# An antibody Fv against a nematode cullin neddylation domain

The target was a cullin neddylation domain-containing protein from Tylenchina, possibly a single domain of it: MDLLKLQTAIKSDGENKKEQQEIEQSLEEDRKVVIQAAIVRVMKMRKKLQHNTLITEVVEQVTIRFQPRINLIKKCIDLLMEKEYIKRDEEEKNAYELFLRFSLLLGDVLLGQ

The starting binder was an antibody Fv with heavy (HC) and light (LC) chains: VH: QVQLQQSRAELARPGASVKMSCKASGYTFTDFHIQWVKQRPGQALEWIGYIYPKYGETKNNQKFKDKATLTADKSSSTAYMQLSSLTSDDSAVYYCARGNFFLKYWGQGTTLTVSS VL: DIVLTQSPAILSVTPGDSVSLSCRASQSLEDALHWYQQRSHESPRLLITYADVQQSGIPSRFSGNGSGTDFTLNINSVETEDFGMYFCQQSYGSPLTFGGGTKLEIK

Backbone model:
């Protein structure tokens, strides 16, 4: 169990419900950033990937830090498509491609690392 | 190719200790936990614990706290498990596996037989 | 400890049949449930992670679904190589725990 999940589980019920909700929201936002960075790293390396392969590789990159929720990964993929960092492949609908013009510069900025 | 090569079968007497090995290859040894799992015939798999070789950090199932000691040698990419104060209940196949929450790559198993 | 109860304990089928194997948890796992196959005298083989994410190299006839406490592994049109033991494993809580298994055998 990662430390972030343990910290959330330690909070008592009752009067701390709102504080616990705020902590969980902050943790989810932090995890979204890590997941989005992982998606971009994988796509920069692979160029084109099937949906399940992308999820599997993202999971493997983040599990040393926290246990990911698959629905959160899927939401992050959708968000990156809406922002036009990645797109569905024209020929293989179950695959993704990185937008070429963003591959070098955006990767460094988006990852922040 | 990720591979986990485990040491040969062991035969031991009650009260003894054994130390078995799990040599990793085909990936960066320090990037993943090495998990240890016990399987007795006809019984469910039991999680023993893991070691994170990067820092030598371990976590053991409470049931195995005083039974199993997990170590790793980064220079040889080898994880070790020592089982102490052996009893017949320790007779089992022991697996090492690579993974942090799920076990993707498995060693071939080391059979331990404890008999008087 | 989180208990995983697999049913049925034994499932006898003819090749070509489609089957569903159940794993029920003593508390919610969200999606942190994984499936393994173990053939006789072999190490376990990872099939599915996080309830429904099929692993690379696993035949498409294997699929998973579920969340919370009830999870299912589906095998569409069983082949002779599929006979063996199937285990679920949770990673929601410590310690990691496994179900007791379902033996898939030829009728």
């Amino acid at each position: 169990m990662d430390l972030l999940k343990l910290q959330t589980a330690i909070k008592s019920d009752g009067e701390n419900k709102k504080e616990q909700q705020e902590i969980e929201q902050s943790l989810e936002e932090d995890r979204k950033v890590v997941i989005q960075a992982a998606i971009v790293r994988v796509m920069k390396m692979r160029k084109k990937l099937q949906h399940n392969t992308l999820i599997t590789e993202v999971v493997e990159q983040v599990t040393i830090r926290f246990q990911p929720r698959i629905n959160l990964i899927k939401k992050c993929i959708d968000l990156l498509m809406e922002k036009e960092y990645i797109k569905r492949d024209e020929e293989e609908k179950n695959a993704y491609e990185l937008f070429l013009r963003f591959s070098l510069l955006l990767g460094d900025v988006l990852l922040g690392q | 190719q990720v591979q986990l090569q485990q040491s040969r079968a062991e035969l031991a007497r009650p009260g003894a200790s054994v130390k078995m090995s799990c040599k990793a290859s085909g990936y960066t040894f320090t990037d993943f936990h090495i998990q240890w799992v016990k399987q007795r015939p006809g019984q469910a798999l039991e999680w023993i614990g893991y070691i994170y070789p990067k820092y030598g950090e371990t976590k053991n199932n409470q049931k195995f706290k005083d039974k199993a000691t997990l170590t790793a040698d980064k220079s040889s990419s080898t994880a070790y498990m020592q089982l102490s104060s052996l009893t017949s209940d320790d007779s089992a196949v022991y697996y090492c596996a690579r993974g942090n929450f799920f076990l993707k790559y498995w060693g071939q198993g080391t059979t331990l037989t404890v008999s008087s | 400890d989180i208990v995983l109860t697999q049913s049925p304990a034994i499932l006898s089928v003819t090749p070509g049949d489609s089957v569903s194997l159940s794993c029920r948890a003593s508390q919610s796992l969200e999606d942190a449930l994984h499936w393994y196959q173990q053939r006789s005298h072999e190490s376990p083989r990872l099939l599915i992670t996080y309830a429904d994410v099929q692993q690379s190299g696993i035949p498409s006839r294997f699929s998973g679904n579920g969340s919370g406490t009830d999870f299912t592994l589906n095998i569409n049109s069983v082949e002779t190589e599929d006979f063996g033991m199937y285990f679920c494993q949770q990673s929601y809580g410590s310690p990691l725990t496994f179900g007791g298994g379902t033996k898939l055998e030829i009728k």

The site spanned helical residues from Asn52 to Ile64, a loop from Phe66 to Arg69, and the helix beyond it. Residues marked HC or LC belong to the antibody, numbered sequentially along each chain, and all others belong to the target. Every structure and outcome here was predicted by computation, and none was measured.

At the start, HC Tyr52, HC Asn100, HC Phe101 and HC Phe102 covered the stretch from Val59 to Gln67, while HC Lys104 paired with Glu60. LC Tyr50 and LC Ser91 hydrogen-bonded to Gln67, LC Asp31 bonded to the Ile70 backbone, and LC Val53 lay against Ile55 and Ile70. Each mutant was built from and compared with the baseline, the best design up to that point.

## 1. LC Glu30 and LC Gln54

With leucine in place of both LC Glu30 (CDR-L1) and LC Gln54 (CDR-L2), the mutant scored far below the baseline. The glutamate had grazed Arg69, and the glutamine Asn52 and Thr56. No reliable binding arrangement emerged. Leucine may have suited these polar surroundings poorly, although such faint contacts hardly explained so large a drop.

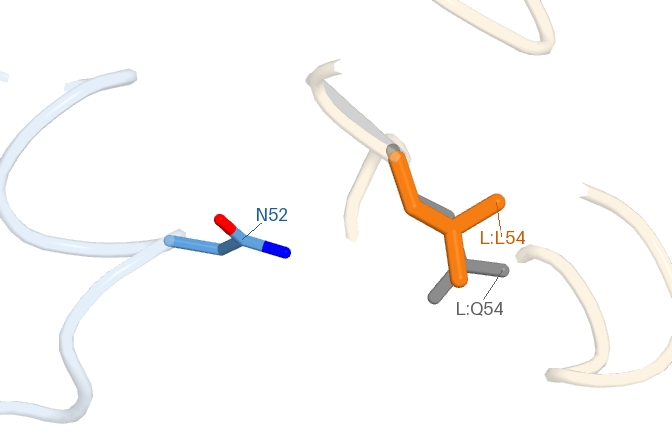
Leucine in place of LC Gln54, overlaid on the earlier pose near Asn52, with the old side chain gray, the new one orange and target residues blue. These views use one predicted model apiece and draw its polar contacts as dashes; the text follows the consensus of the predictions, so the two can differ.

## 2. LC Glu30 and LC Tyr50

Glutamine in place of LC Glu30, together with serine in place of LC Tyr50 (CDR-L2), was expected to give a much weaker binder. The tyrosine had rested against Val59, Gln67, Pro68 and Ile70 and hydrogen-bonded to Gln67. Serine was probably too short for either role, while glutamine removed a negative charge near Arg69. The mutant could not be placed with confidence, and the two effects were inseparable.

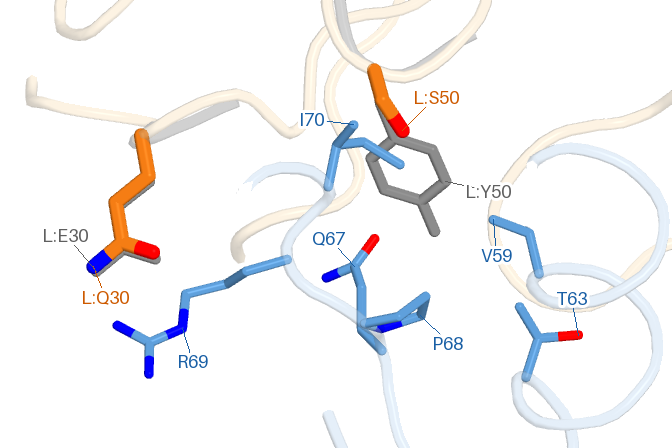
Serine in place of LC Tyr50 and glutamine in place of LC Glu30, overlaid on the earlier pose near Val59 and Gln67 to Ile70.

## 3. LC Tyr92

Lysine in place of LC Tyr92 (CDR-L3) scored above the baseline and was carried forward. Both side chains only brushed Gln67. Elsewhere, HC Arg98 gained a salt bridge to Glu60, and LC Tyr50 ceased to lie against Pro68. The benefit may therefore have been indirect, since the lysine's own contact did not explain it.

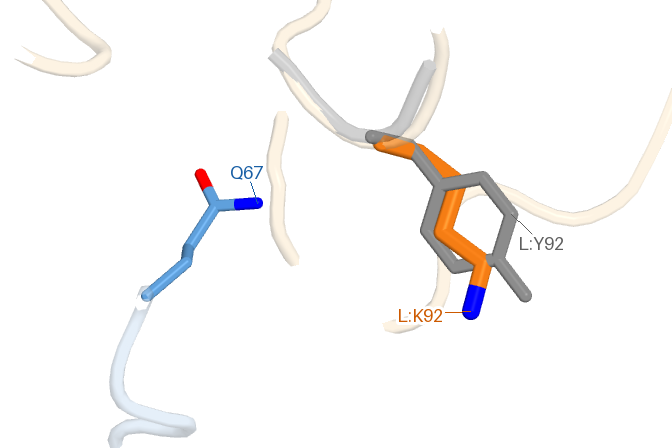
Lysine in place of LC Tyr92, with Gln67.

## 4. HC His33 and HC Asn100

A mutant with tryptophan in place of HC His33 (CDR-H1) and valine in place of HC Asn100 (CDR-H3) scored far below the baseline. The histidine had skimmed Ile64. The asparagine had fitted against Thr63 and Ile64 and hydrogen-bonded to Thr63, which a valine side chain cannot do. That loss, or crowding by tryptophan, could explain why no credible complex was found.

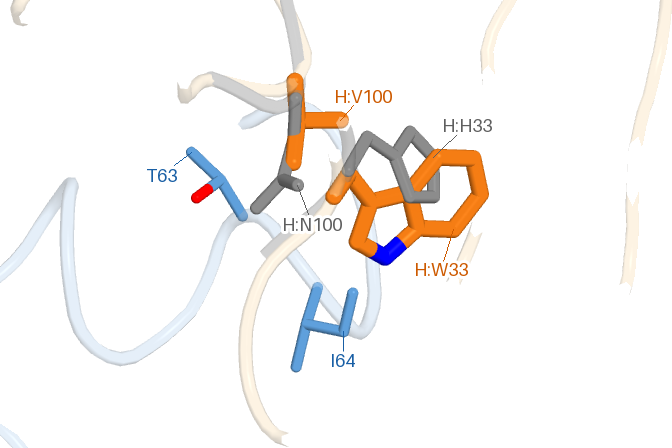
Valine in place of HC Asn100 and tryptophan in place of HC His33, overlaid on the earlier pose beside Thr63 and Ile64.

## 5. LC Ser91

Tyrosine in place of LC Ser91 (CDR-L3) was expected to make a far weaker binder. Serine had hydrogen-bonded to Gln67 through both backbone and side chain, whereas the mutant had no dependable orientation. Tyrosine retains a hydroxyl but holds it at the end of a large ring, which probably could not fit so close to Gln67.

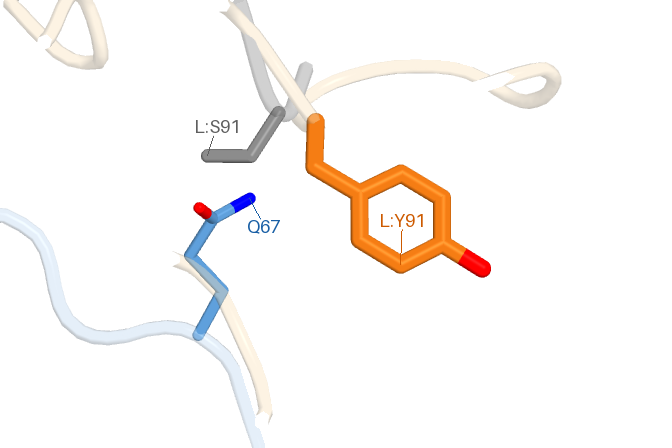
Tyrosine in place of LC Ser91, overlaid on the earlier pose beside Gln67.

## 6. LC Tyr50

With phenylalanine in place of LC Tyr50, the design scored well below the baseline, by a large margin. The tyrosine had lain against Gln67 and Ile70 and hydrogen-bonded to Gln67. Removing only its hydroxyl left the complex unresolved. Taken with the serine in mutant 2, this suggested that the position needed a hydroxyl held out at the reach of a ring.

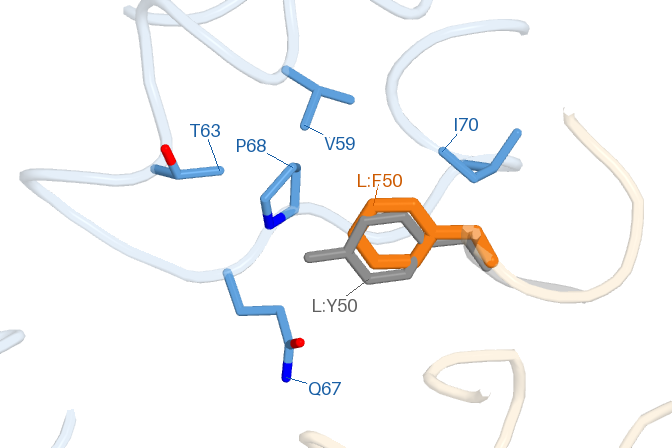
Phenylalanine in place of LC Tyr50, with Val59, Thr63, Gln67, Pro68 and Ile70.

## 7. LC Asp31

A much weaker binder was expected from asparagine in place of LC Asp31 (CDR-L1). Aspartate had hydrogen-bonded to the Ile70 backbone, and the mutant yielded no trustworthy structure of the complex. Asparagine has nearly the same shape but no charge. A carboxylate is a better acceptor for a backbone NH, and it may also have suited the neighbouring Arg69.

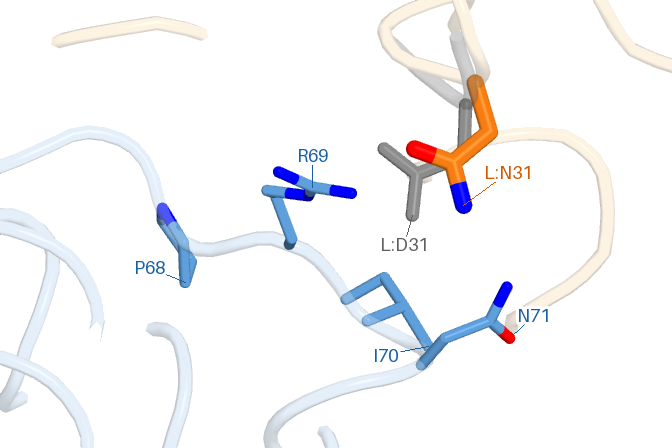
Asparagine in place of LC Asp31, with Pro68, Arg69, Ile70 and Asn71.

## 8. HC Tyr55 and LC Ala32

Asparagine in place of HC Tyr55 (CDR-H2), combined with tyrosine in place of LC Ala32 (CDR-L1), scored above the baseline, and both mutations were kept. Neither residue at HC 55 touched the target consistently. At LC 32, the new ring lay against Gln67, which alanine had scarcely reached. HC His33 also settled onto Ile64, while LC Asp31 lost its bond to Ile70. Better coverage of Gln67 was a plausible cause, but neither mutation was tested alone.

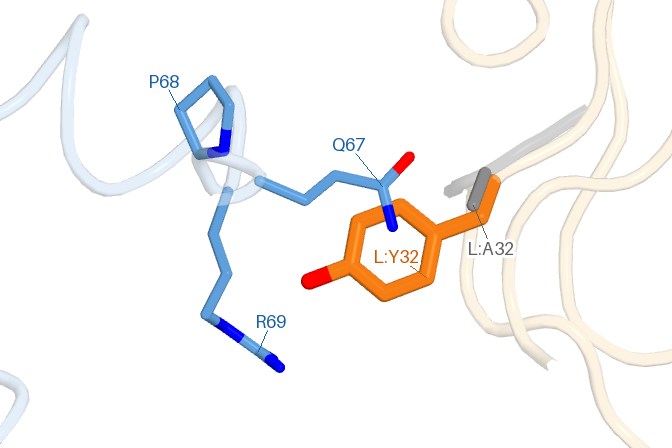
Tyrosine in place of LC Ala32, with Gln67, Pro68 and Arg69.

## 9. HC Tyr52 and LC Tyr32

Aspartate in place of HC Tyr52 (CDR-H2) and alanine in place of LC Tyr32 together scored far below the baseline. Aspartate gave up the tyrosine's contact with Ile64, and alanine only grazed Gln67. HC Asp31 and HC Phe32 took over at Ile64 from HC His33 and HC Asn100, and the asparagine's hydrogen bond shifted to the Thr63 backbone. This rearrangement apparently did not make up for the missing rings.

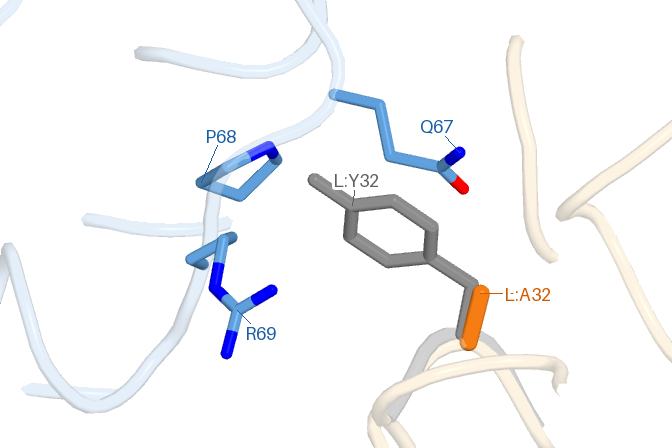
Alanine in place of LC Tyr32, with Gln67, Pro68 and Arg69.

## 10. HC Phe101

Serine in place of HC Phe101 (CDR-H3) was expected to produce a far weaker binder. The phenyl ring had spanned Thr63, Phe66 and Gln67, where the helix ran into the loop. Without it, no convincing docking was obtained, probably because a small polar side chain could not bury that surface.

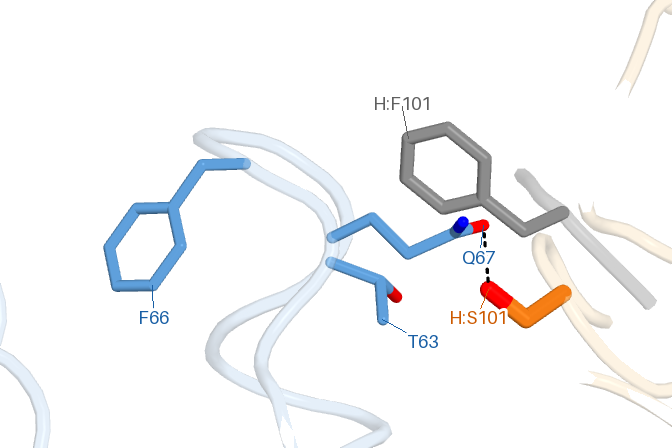
Serine in place of HC Phe101, with Thr63, Phe66 and Gln67.

## 11. HC His33 and LC Tyr32

The mutant carrying isoleucine in place of HC His33 and leucine in place of LC Tyr32 scored far below the baseline. The original rings had rested on Ile64 and Gln67, respectively, and the mutant's position on the target was uncertain. Branched aliphatic side chains may have been poor substitutes for flat rings with polar groups, though either mutation could have been responsible.

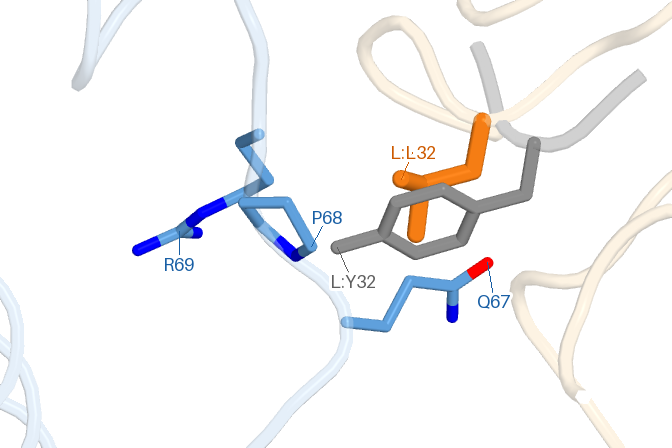
Leucine in place of LC Tyr32, with Gln67, Pro68 and Arg69.

## 12. HC Phe32 and HC Phe101

Tyrosine in place of HC Phe32 (CDR-H1), paired with serine in place of HC Phe101, was expected to give a weaker binder. Either ring at HC 32 just brushed Glu60 and Ile64. This time the serine hydrogen-bonded to Gln67, but the phenylalanine's packing was gone, as was the bond from LC Tyr50 to Gln67. HC Asn100 left Ile64 and bonded to the Thr63 backbone instead, while HC Phe102 gained contact with Thr56 and Glu60. The drop was milder than in mutant 10, yet a hydrogen bond seemed an inadequate exchange for the ring.

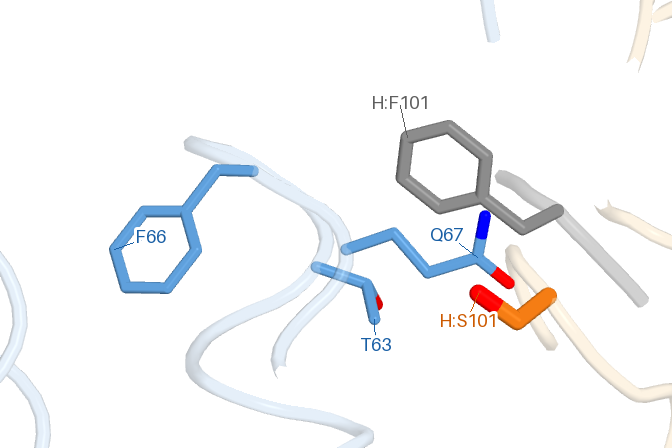
Serine in place of HC Phe101, with Thr63, Phe66 and Gln67.

## 13. HC Asn100 and LC Ser56

With phenylalanine in place of HC Asn100 and methionine in place of LC Ser56 (CDR-L2), the mutant scored far below the baseline. No reliable complex was predicted. The serine had made only glancing contact with Thr53 and Thr56, so the asparagine was the likelier loss. Like valine earlier, phenylalanine could not supply its hydrogen bond to Thr63.

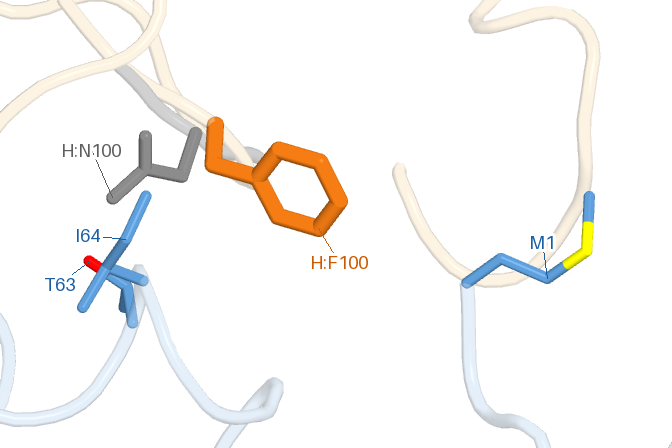
Phenylalanine in place of HC Asn100, overlaid on the earlier pose with Met1, Thr63 and Ile64.

## 14. HC Tyr52 and HC Phe101

Glycine in place of HC Tyr52 and proline in place of HC Phe101 were together expected to make a much weaker binder. They removed the rings covering Ile64 and the patch of Thr63, Phe66 and Gln67, and the mutant found no well-defined placement. Flexible glycine and rigid proline may also have reshaped their loops.

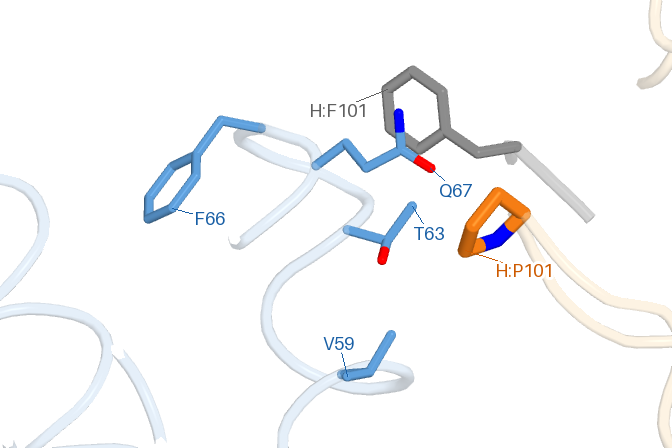
Proline in place of HC Phe101, with Val59, Thr63, Phe66 and Gln67.

## 15. HC Asn100 and HC Lys104

Phenylalanine in place of HC Asn100, now with tyrosine in place of HC Lys104 (CDR-H3), scored far below the baseline. The asparagine had bonded to Thr63, and the lysine had formed a salt bridge with Glu60. The mutant could not be docked with any assurance, plausibly because bulky, uncharged rings had displaced both polar partners of this helix.

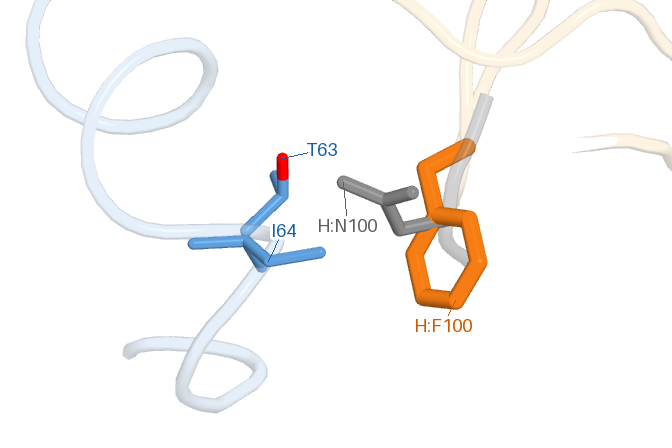
Phenylalanine in place of HC Asn100, with Thr63 and Ile64.

## 16. LC Asp52 and LC Leu96

Glutamate in place of LC Asp52 (CDR-L2), with phenylalanine in place of LC Leu96 (CDR-L3), was expected to give a stronger binder and became the baseline. Aspartate had made no lasting contact, but glutamate, longer by a methylene, formed a salt bridge with Lys74. The added reach was the most visible explanation. Neither residue at LC 96 engaged the target steadily, although an indirect contribution remained possible.

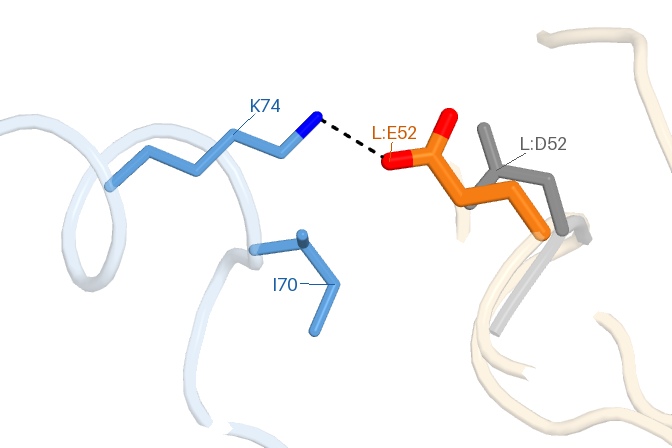
Glutamate in place of LC Asp52, with Ile70 and Lys74.

## 17. HC Tyr52 and LC Glu52

Valine in place of HC Tyr52 and leucine in place of LC Glu52 yielded a mutant that scored far below the baseline. Valine did not maintain contact with Ile64, and leucine merely skimmed Ile70 and Lys74, with no salt bridge. HC Arg98 also lost Glu60, and HC Asn100 lost its bond and packing with Thr63. A new hydrogen bond from the LC Gln54 backbone to Asn52 apparently did little to offset these losses.

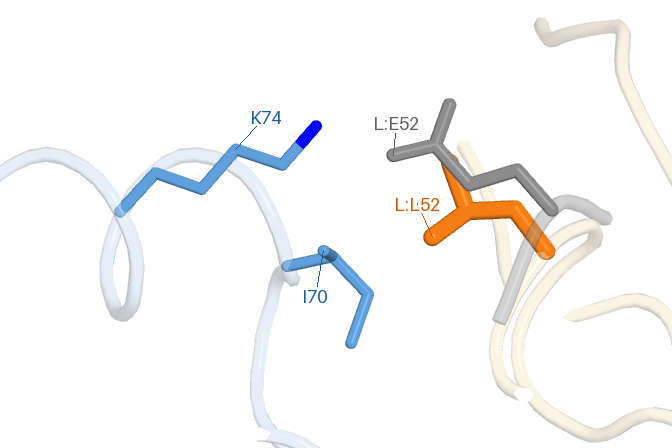
Leucine in place of LC Glu52, with Ile70 and Lys74.

## The final design

Mutant 16 was the best overall and scored far above the starting antibody: VH: QVQLQQSRAELARPGASVKMSCKASGYTFTDFHIQWVKQRPGQALEWIGYIYPKNGETKNNQKFKDKATLTADKSSSTAYMQLSSLTSDDSAVYYCARGNFFLKYWGQGTTLTVSS VL: DIVLTQSPAILSVTPGDSVSLSCRASQSLEDYLHWYQQRSHESPRLLITYAEVQQSGIPSRFSGNGSGTDFTLNINSVETEDFGMYFCQQSKGSPFTFGGGTKLEIK

It carried five new residues: HC Asn55, LC Tyr32, LC Glu52, LC Lys92 and LC Phe96. In its interface, predicted with moderate confidence, LC Glu30 paired with Arg69 and LC Asp31 again bonded to the Ile70 backbone. LC Tyr32 lay against Gln67 and Arg69 and hydrogen-bonded to the Gln67 backbone.

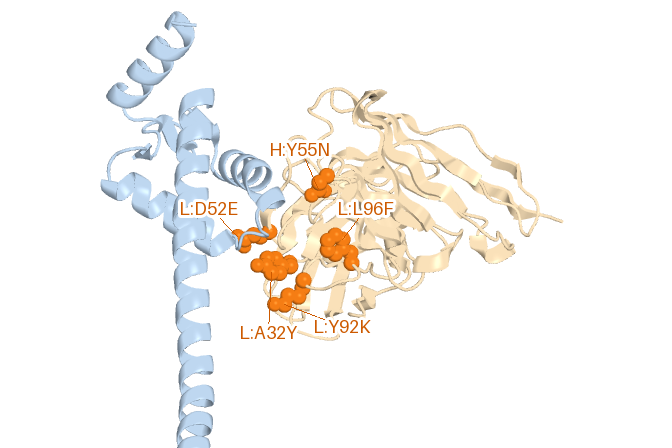
The whole final complex, with the target pale blue, the binder pale orange and side chains that differ from the start as orange spheres.

## What the target asked of a binder

The predictions favored close enclosure of Gln67, with a small hydroxyl side chain at LC 91, tyrosine at LC 50 and an aromatic ring at HC 101. They also favored aspartate at LC 31, by the Ile70 backbone. Single mutations supported each of these preferences.

On the less direct evidence of paired mutations, they favored tyrosine at LC 32 and HC 52 and a compact hydrogen-bonding residue at HC 100, facing Thr63. In the final model, HC Phe102 and LC Val53 covered the nonpolar Val59, Ile55 and Ile70. Complementary charges completed the site: HC Arg98 for Glu60, LC Glu30 for Arg69 and LC Glu52 for Lys74.

The predictions disfavored shrinking the contacting rings, adding bulk at LC 91 and exchanging polar partners for hydrophobic ones. Even removing only the hydroxyl of LC Tyr50 or the charge of LC Asp31 was expected to give a far weaker binder.